Side-chain swaps in a nanobody directed at a nonstructural protein

The nanobody covered a mixed surface on its target, a nonstructural protein: an exposed strand near the C-terminus, the helical turn following it, and part of a separate helix, with charged side chains bordering hydrophobic ones. All structures and changes in binding were predicted by computation, and none was confirmed by measurement.

Target sequence: MIYKIYSVKDAVAGQFSEPRIFMNEGLAVRWFKNLCEKSEIASDLSLYYLGEYDLESGAISSAPEFVMNGILEVAK

Starting nanobody: QVQLVESGGGLVQAGGSLRLSCAASGFAASKMQNAWYRQAPGKEREWVAAITARDGYTKYADSVKGRFTISRDNAKNTVYLQMNSLKPEDTAVYYCYVSNDDQYWGQGTQVTVSA

A model of the two together, with the target as the first chain:
């Protein structure tokens, strides 16, 4: 069973958050959208895919890739 | 360097359809967040639709849900906006937008919907 690993990059801090695992990217995207709706610093945040975690072998692969920015639309 | 070229705009009667294209060069569109914005005369630019990098999860403004579809063809490095059931209120200049750490805008394409 493969889980996907994600983290939030804070552009001001220059750091990635503690990683989180999800069964699929759609769950990570939904979680990140909810996080950003509640955050005053959403404009500094971006979601990254980091790699995969194999629950059977314990193997972790690393392949960091950008997914989305924290701001999808301008609030009015 | 990223270059974005929009096409597919024009004049259409209400109820009609148009398909906008945004051809990207300089980077893979699949590695960036892609979106469409629009600006009607005398109004602020507003977000219309977005698609994430990688697996391409989509989101739409309430005013276009069910009528517009954003998609990406990775082989052609092109993002599309299929606009169905067009209304005069959809009249605007439509802009292609891509982002990661940086933000890039296309030059815009005019869409005019006559009653």
């Amino acid at each position: 069973m493969i889980y996907k690993i994600y983290s939030v990059k804070d552009a001001v801090a220059g750091q990635f958050s503690e990683p989180r695992i999800f069964m699929n990217e759609g769950l990570a995207v939904r979680w990140f959208k909810n996080l950003c709706e509640k955050s005053e610093i959403a404009s500094d945040l971006s979601l990254y895919y980091l790699g995969e975690y194999d629950l059977e072998s314990g193997a972790i692969s690393s392949a960091p890739e950008f997914v989305m920015n924290g701001i999808l639309e301008v609030a009015k | 360097q990223v270059q974005l070229v929009e096409s597919g705009g024009g004049l259409v009667q209400a109820g009609g359809s148009l398909r906008l294209s945004c051809a990207a060069s300089g980077f893979a569109a699949s590695k960036m967040q892609n979106a469409w914005y629009r600006q009607a005369p005398g109004k602020e630019r507003e977000w219309v639709a977005a698609i994430t990098a990688r697996d391409g999860y989509t989101k739409y403004a309430d005013s276009v849900k069910g009528r517009f579809t954003i998609s990406r063809d990775n082989a052609k490095n092109t993002v599309y906006l299929q606009m169905n059931s067009l209304k005069p209120e959809d009249t605007a200049v439509y802009y292609c937008y891509v982002s990661n750490d940086d933000q890039y805008w296309g030059q815009g394409t005019q869409v005019t919907v006559s009653a």

Residues were numbered sequentially along each chain, without an antibody numbering scheme. Each mutant was built on, and compared with, the current lead, initially the starting nanobody.

The first mutant swapped K to R at position 59 in CDR2, where the lysine grazed the target's K33. Once the swap was introduced, the predicted interaction weakened. The arginine brushed target V29, M68 and L72, and although binder T52 gained a hydrogen bond, binder Q33 and D55 lost theirs to target N69 and E25. The bulkier group may have unsettled these neighbours.

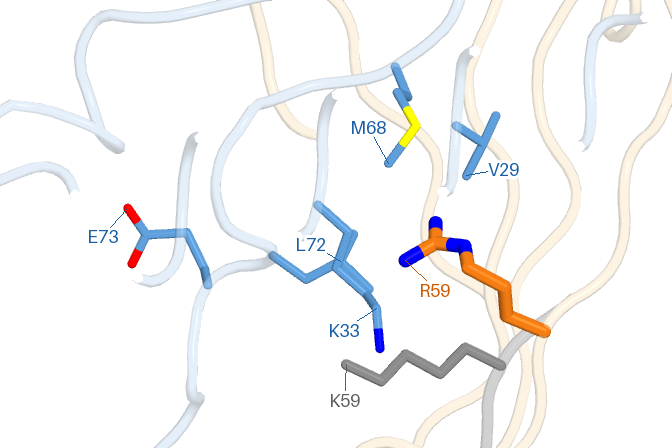
K to R at position 59 near target V29, K33, M68 and L72, with the old side chain gray, the new one orange and target residues blue. Here and below, any dashes link polar atoms that lie close in one sampled model; the text follows the consensus of the predictions, so the two can differ.

The second mutant combined two CDR2 swaps, A to S at position 53 and Y to H at position 57. The alanine lay against target F66 and V67, sharing a backbone hydrogen bond with V67, while the tyrosine covered target E25, G26 and V29 and bonded to the G26 backbone. The pair greatly weakened predicted binding. No reliable binding mode emerged, and the swaps could not be separated, although a hydroxyl might sit poorly in the alanine's hydrophobic niche.

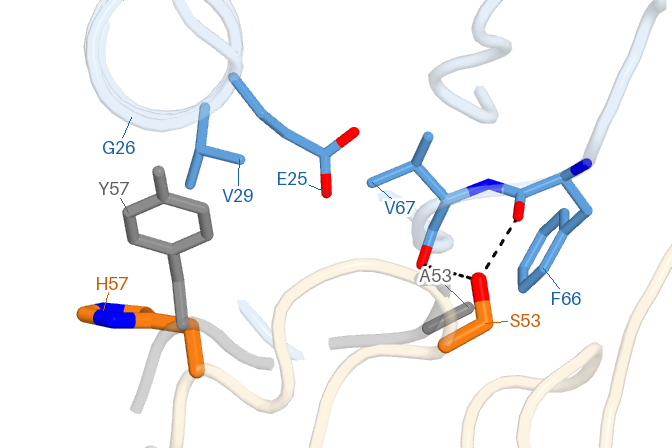
A to S at position 53 and Y to H at position 57, with target E25, V29, F66 and V67.

The third mutant altered the same contacts, with A to V at position 53 and Y to H at position 57. With both in place, binding was predicted to be far weaker than for the lead. The placement was again uncertain. Where two backbones pair closely, there may be little room for anything larger than alanine, though the histidine remained a possible cause.

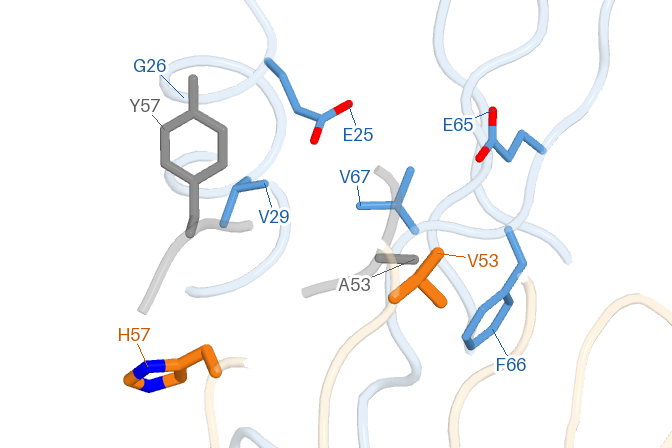
A to V at position 53 and Y to H at position 57, with target E25, V29, F66 and V67.

Next, A to V at position 53, beside the target strand, was joined by D to K at position 55. This CDR2 aspartate formed a salt bridge with target K4 and, despite their like charges, lay against target E25 with a backbone hydrogen bond. Relative to the lead, the mutant was computed to be far worse. It had no dependable pose; crowding at the strand or repulsion from K4 could have been responsible.

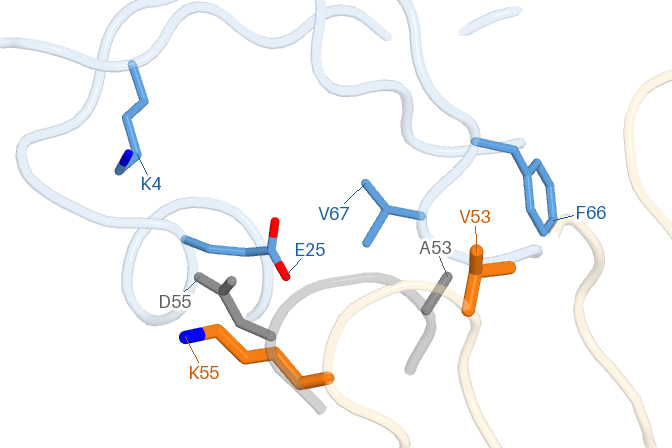
A to V at position 53 and D to K at position 55, with target K4, E25, F66 and V67.

The fifth mutant carried R to G at position 54 and Y to F at position 57. The CDR2 arginine, though near the positive target K4, formed salt bridges with target E25 and E65 and leaned on Y49; the tyrosine bonded to target G26. The predicted result was much poorer binding. No convincing complex was obtained, plausibly because both polar attachments had been removed together.

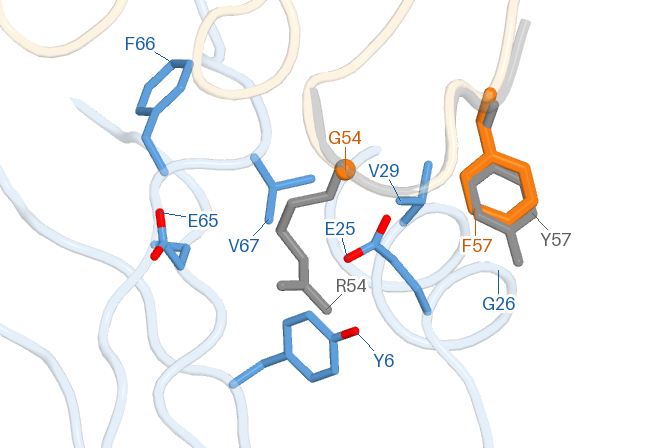
R to G at position 54 and Y to F at position 57, with target E25, G26, V29 and E65.

The arginine bridging the two target glutamates was then changed alone, R to F at position 54. Once phenylalanine was introduced, the modelled interaction weakened sharply. The binder could not be placed reliably, suggesting that a neutral ring was no substitute for a flexible cation between two acids.

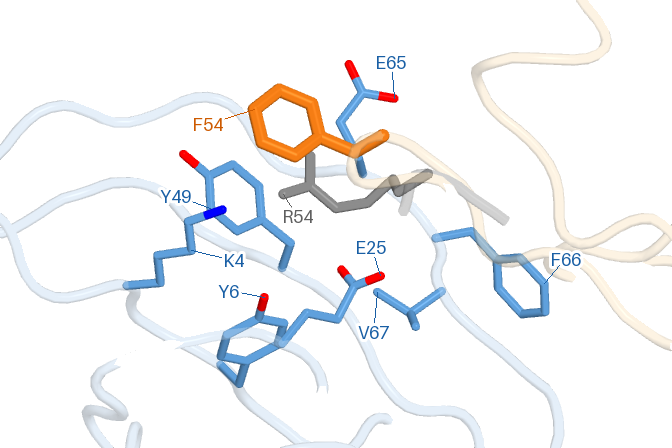
R to F at position 54, with target E25, Y49 and E65.

The seventh mutant paired Q to K at position 33 in CDR1 with N to T at position 100 in CDR3. The glutamine rested on target F66, M68 and L72, the asparagine on F66, and both hydrogen-bonded to target N69. These swaps severely weakened predicted binding. No trustworthy pose remained, and burying a charge against hydrophobic residues was one possible cause.

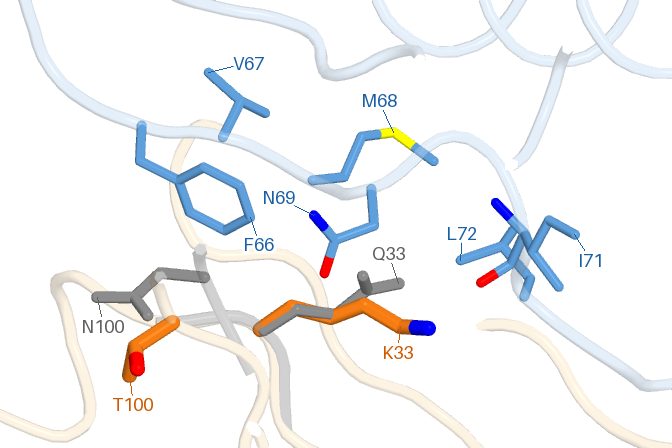
Q to K at position 33 and N to T at position 100, laid onto the earlier design's pose, with target F66, M68, N69 and L72.

The eighth mutant combined D to E at position 55, the partner of target K4, with Y to H at position 57, over the target helix. With these in place, predicted binding was stronger, and the mutant became the current lead. The glutamate kept all the aspartate's contacts, the histidine retained target E25 and V29 but lost G26, and binder R54 now also lay against target E65. A longer acid may have let the loop settle, though neither swap was isolated. Histidine being tolerated here pointed to position 53 in the second and third mutants.

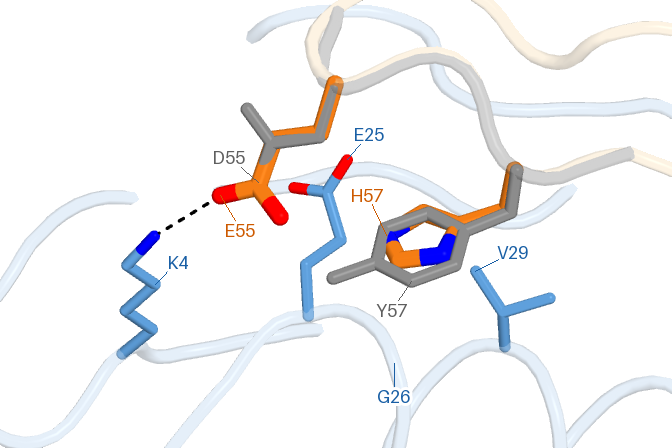
D to E at position 55 and Y to H at position 57, with target K4, E25, G26 and V29.

On this lead, R to L at position 54 replaced the arginine paired with target E25 and E65. Against the lead, the prediction was worse. Leucine stayed against target Y49 and E65, and binder K31 picked up a salt bridge to E65, but this apparently did not repay the loss of the arginine's two.

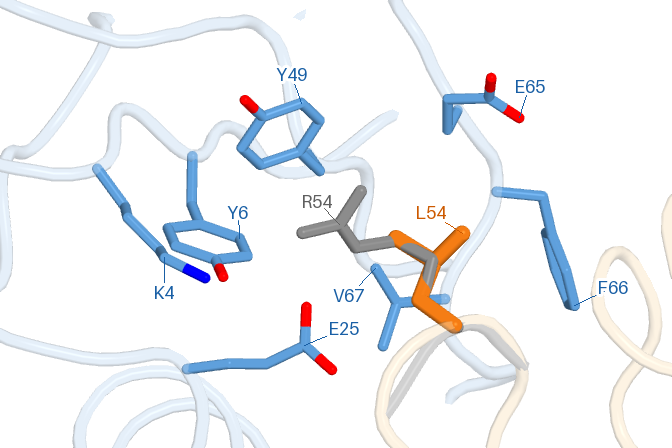
R to L at position 54, with target E25, Y49 and E65.

The same salt-bridging residue was next swapped R to V at position 54. The computed outcome was far poorer binding. No reliable pose was found; valine lacked the charge and was perhaps too short to preserve even the packing that leucine had managed.

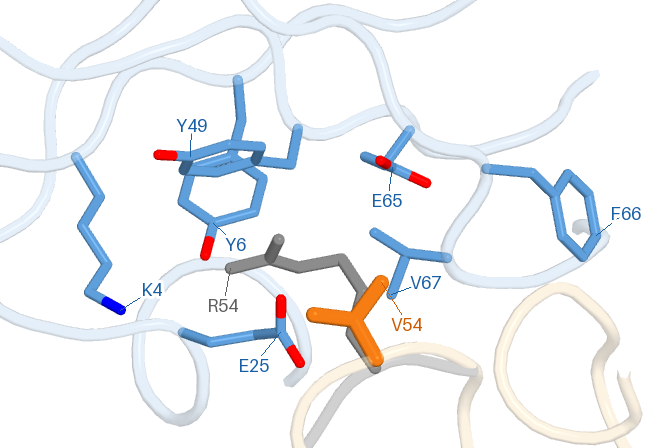
R to V at position 54, with target E25, Y49 and E65.

The eleventh mutant swapped Q to Y at position 33, where glutamine touched target F66, M68 and L72 and bonded to the N69 backbone. Once tyrosine was introduced, the predicted interaction weakened greatly. The ring kept the hydrophobic contacts but bonded to target E73 instead, while binder Y37 reached L72 and binder K59 paired with E73. Such a loss despite these gains suggested that the bond to N69, or the glutamine's slimmer shape, mattered more.

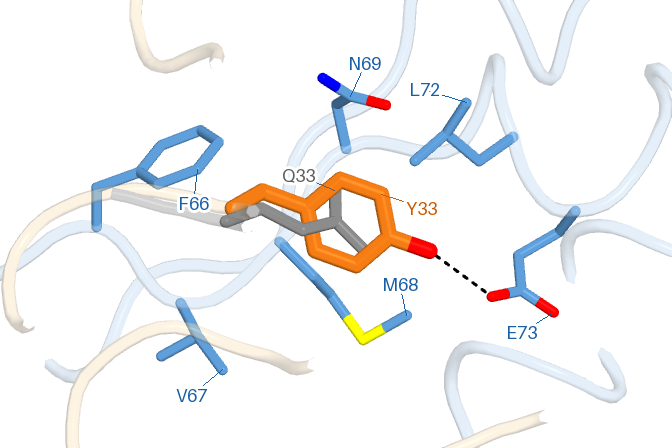
Q to Y at position 33, with target F66, M68, N69, L72 and E73.

The twelfth mutant carried A to P at position 28, a CDR1 site without steady target contact, and S to I at position 99, where the CDR3 serine hydrogen-bonded to target N69. The pair strengthened predicted binding and was carried into the new lead. Isoleucine packed against N69, although the bonds to it from binder positions 99 and 100 disappeared. Binder Y37, W47 and K59 gained contacts with target L72, A75 and E73, respectively. The proline remained clear of the target but may have stiffened CDR1, so the credit could not be assigned.

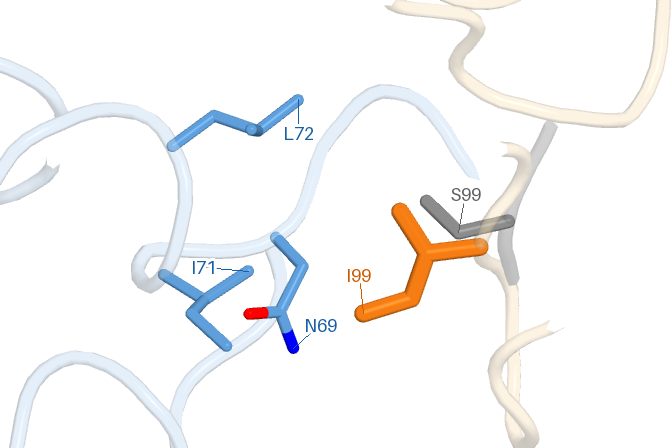
S to I at position 99, with target N69, I71 and L72.

The next mutant combined T to S at position 52, where the CDR2 threonine lay against target V67 and M68, with E to D at position 55, opposite target K4. With both in place, binding was expected to be far weaker than for the current lead. The pose became uncertain. Since aspartate had served in the starting design, the lost threonine methyl was a reasonable suspect, though the shorter acid may have contributed.

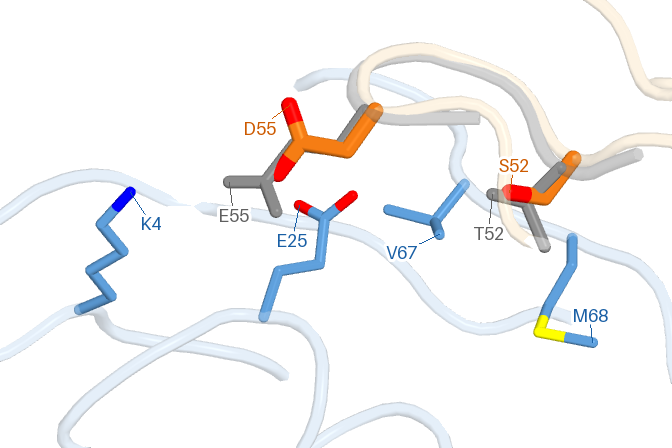
T to S at position 52 and E to D at position 55, with target K4, E25, V67 and M68.

In the fourteenth mutant, R to D at position 54 and E to S at position 55 replaced the residues that paired with target E25, E65 and K4. Compared with the lead, it was predicted to be far worse. No credible complex formed, consistent with setting an acid between two acids while removing the partner of K4.

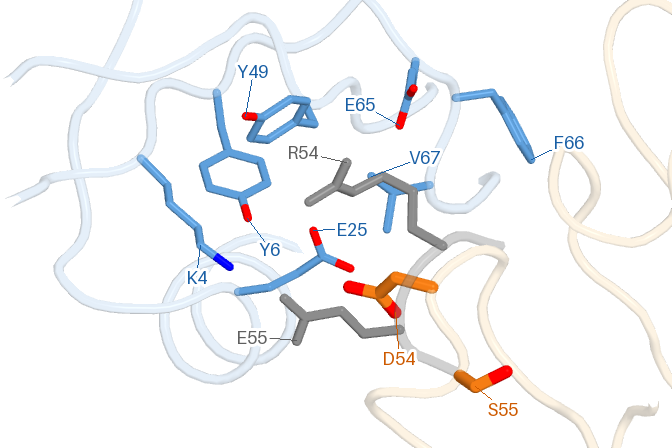
R to D at position 54 and E to S at position 55, laid onto the earlier design's pose, with target K4, E25 and E65.

The fifteenth mutant swapped A to Y at position 50, a CDR2 site that only just reached target L72. The predicted effect was improved binding, and this became the lead. Tyrosine packed against target M68, L72 and E73 and hydrogen-bonded to E73. It probably filled vacant space, its ring suiting the hydrophobic pair and its hydroxyl the acid.

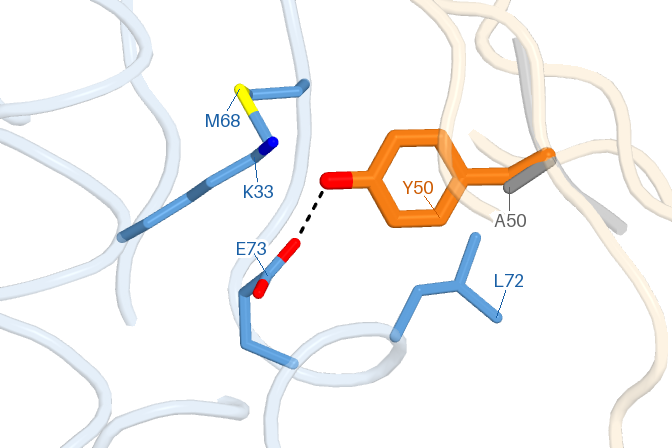
A to Y at position 50, with target M68, L72 and E73.

The sixteenth mutant combined T to V at position 58, where the CDR2 threonine skimmed target K33, with Y to G at position 97, where the CDR3 tyrosine rested on target L72. Once these were introduced, the modelled interaction weakened. Valine made the same slight contact, and glycine made no steady one. Binder W47 and I99 moved onto L72, but binder Q33 and A35 left it, and W47 lost its backbone bond to target K76. Removing the ring probably disrupted packing around L72, though this swap was not tested alone.

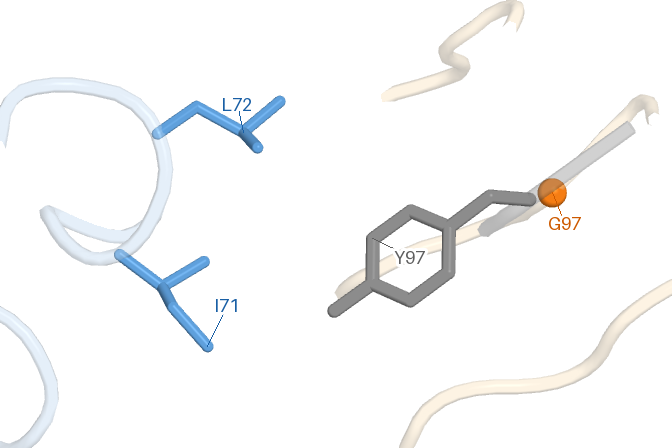
Y to G at position 97, with target I71 and L72.

The best design overall was therefore the fifteenth mutant, predicted to bind far better than the start through a confidently modelled interface. It carried A to P at position 28, A to Y at position 50, D to E at position 55, Y to H at position 57 and S to I at position 99.

Final nanobody: QVQLVESGGGLVQAGGSLRLSCAASGFPASKMQNAWYRQAPGKEREWVAYITAREGHTKYADSVKGRFTISRDNAKNTVYLQMNSLKPEDTAVYYCYVINDDQYWGQGTQVTVSA

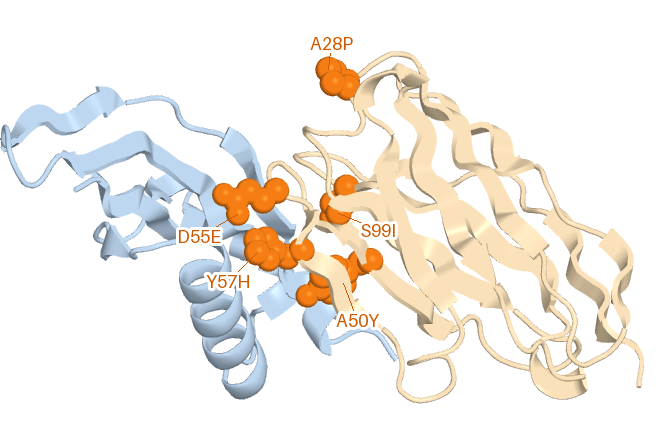
The final complex, with the target pale blue, the binder pale orange and side chains differing from the start as orange spheres.

The predictions favored a binder that matched the target's charges, with arginine at position 54 between target E25 and E65 and an acid at 55 facing target K4; the best design used glutamate, with histidine at 57 on the helix. Along the target strand from F66 to N69, they favored keeping compact residues, namely threonine at 52, alanine at 53 and the backbone-bonding glutamine at 33. Target M68, L72 and E73 offered room for more, best used by tyrosine at 50, with binder Y97 on L72, K59 paired with E73 and I99 against N69. The models argued against neutral or acidic residues at 54, tyrosine at 33 and arginine at 59 and, less certainly because the swaps came in pairs, against enlarging 53, placing lysine at 33 or 55, or trimming 52 or 97.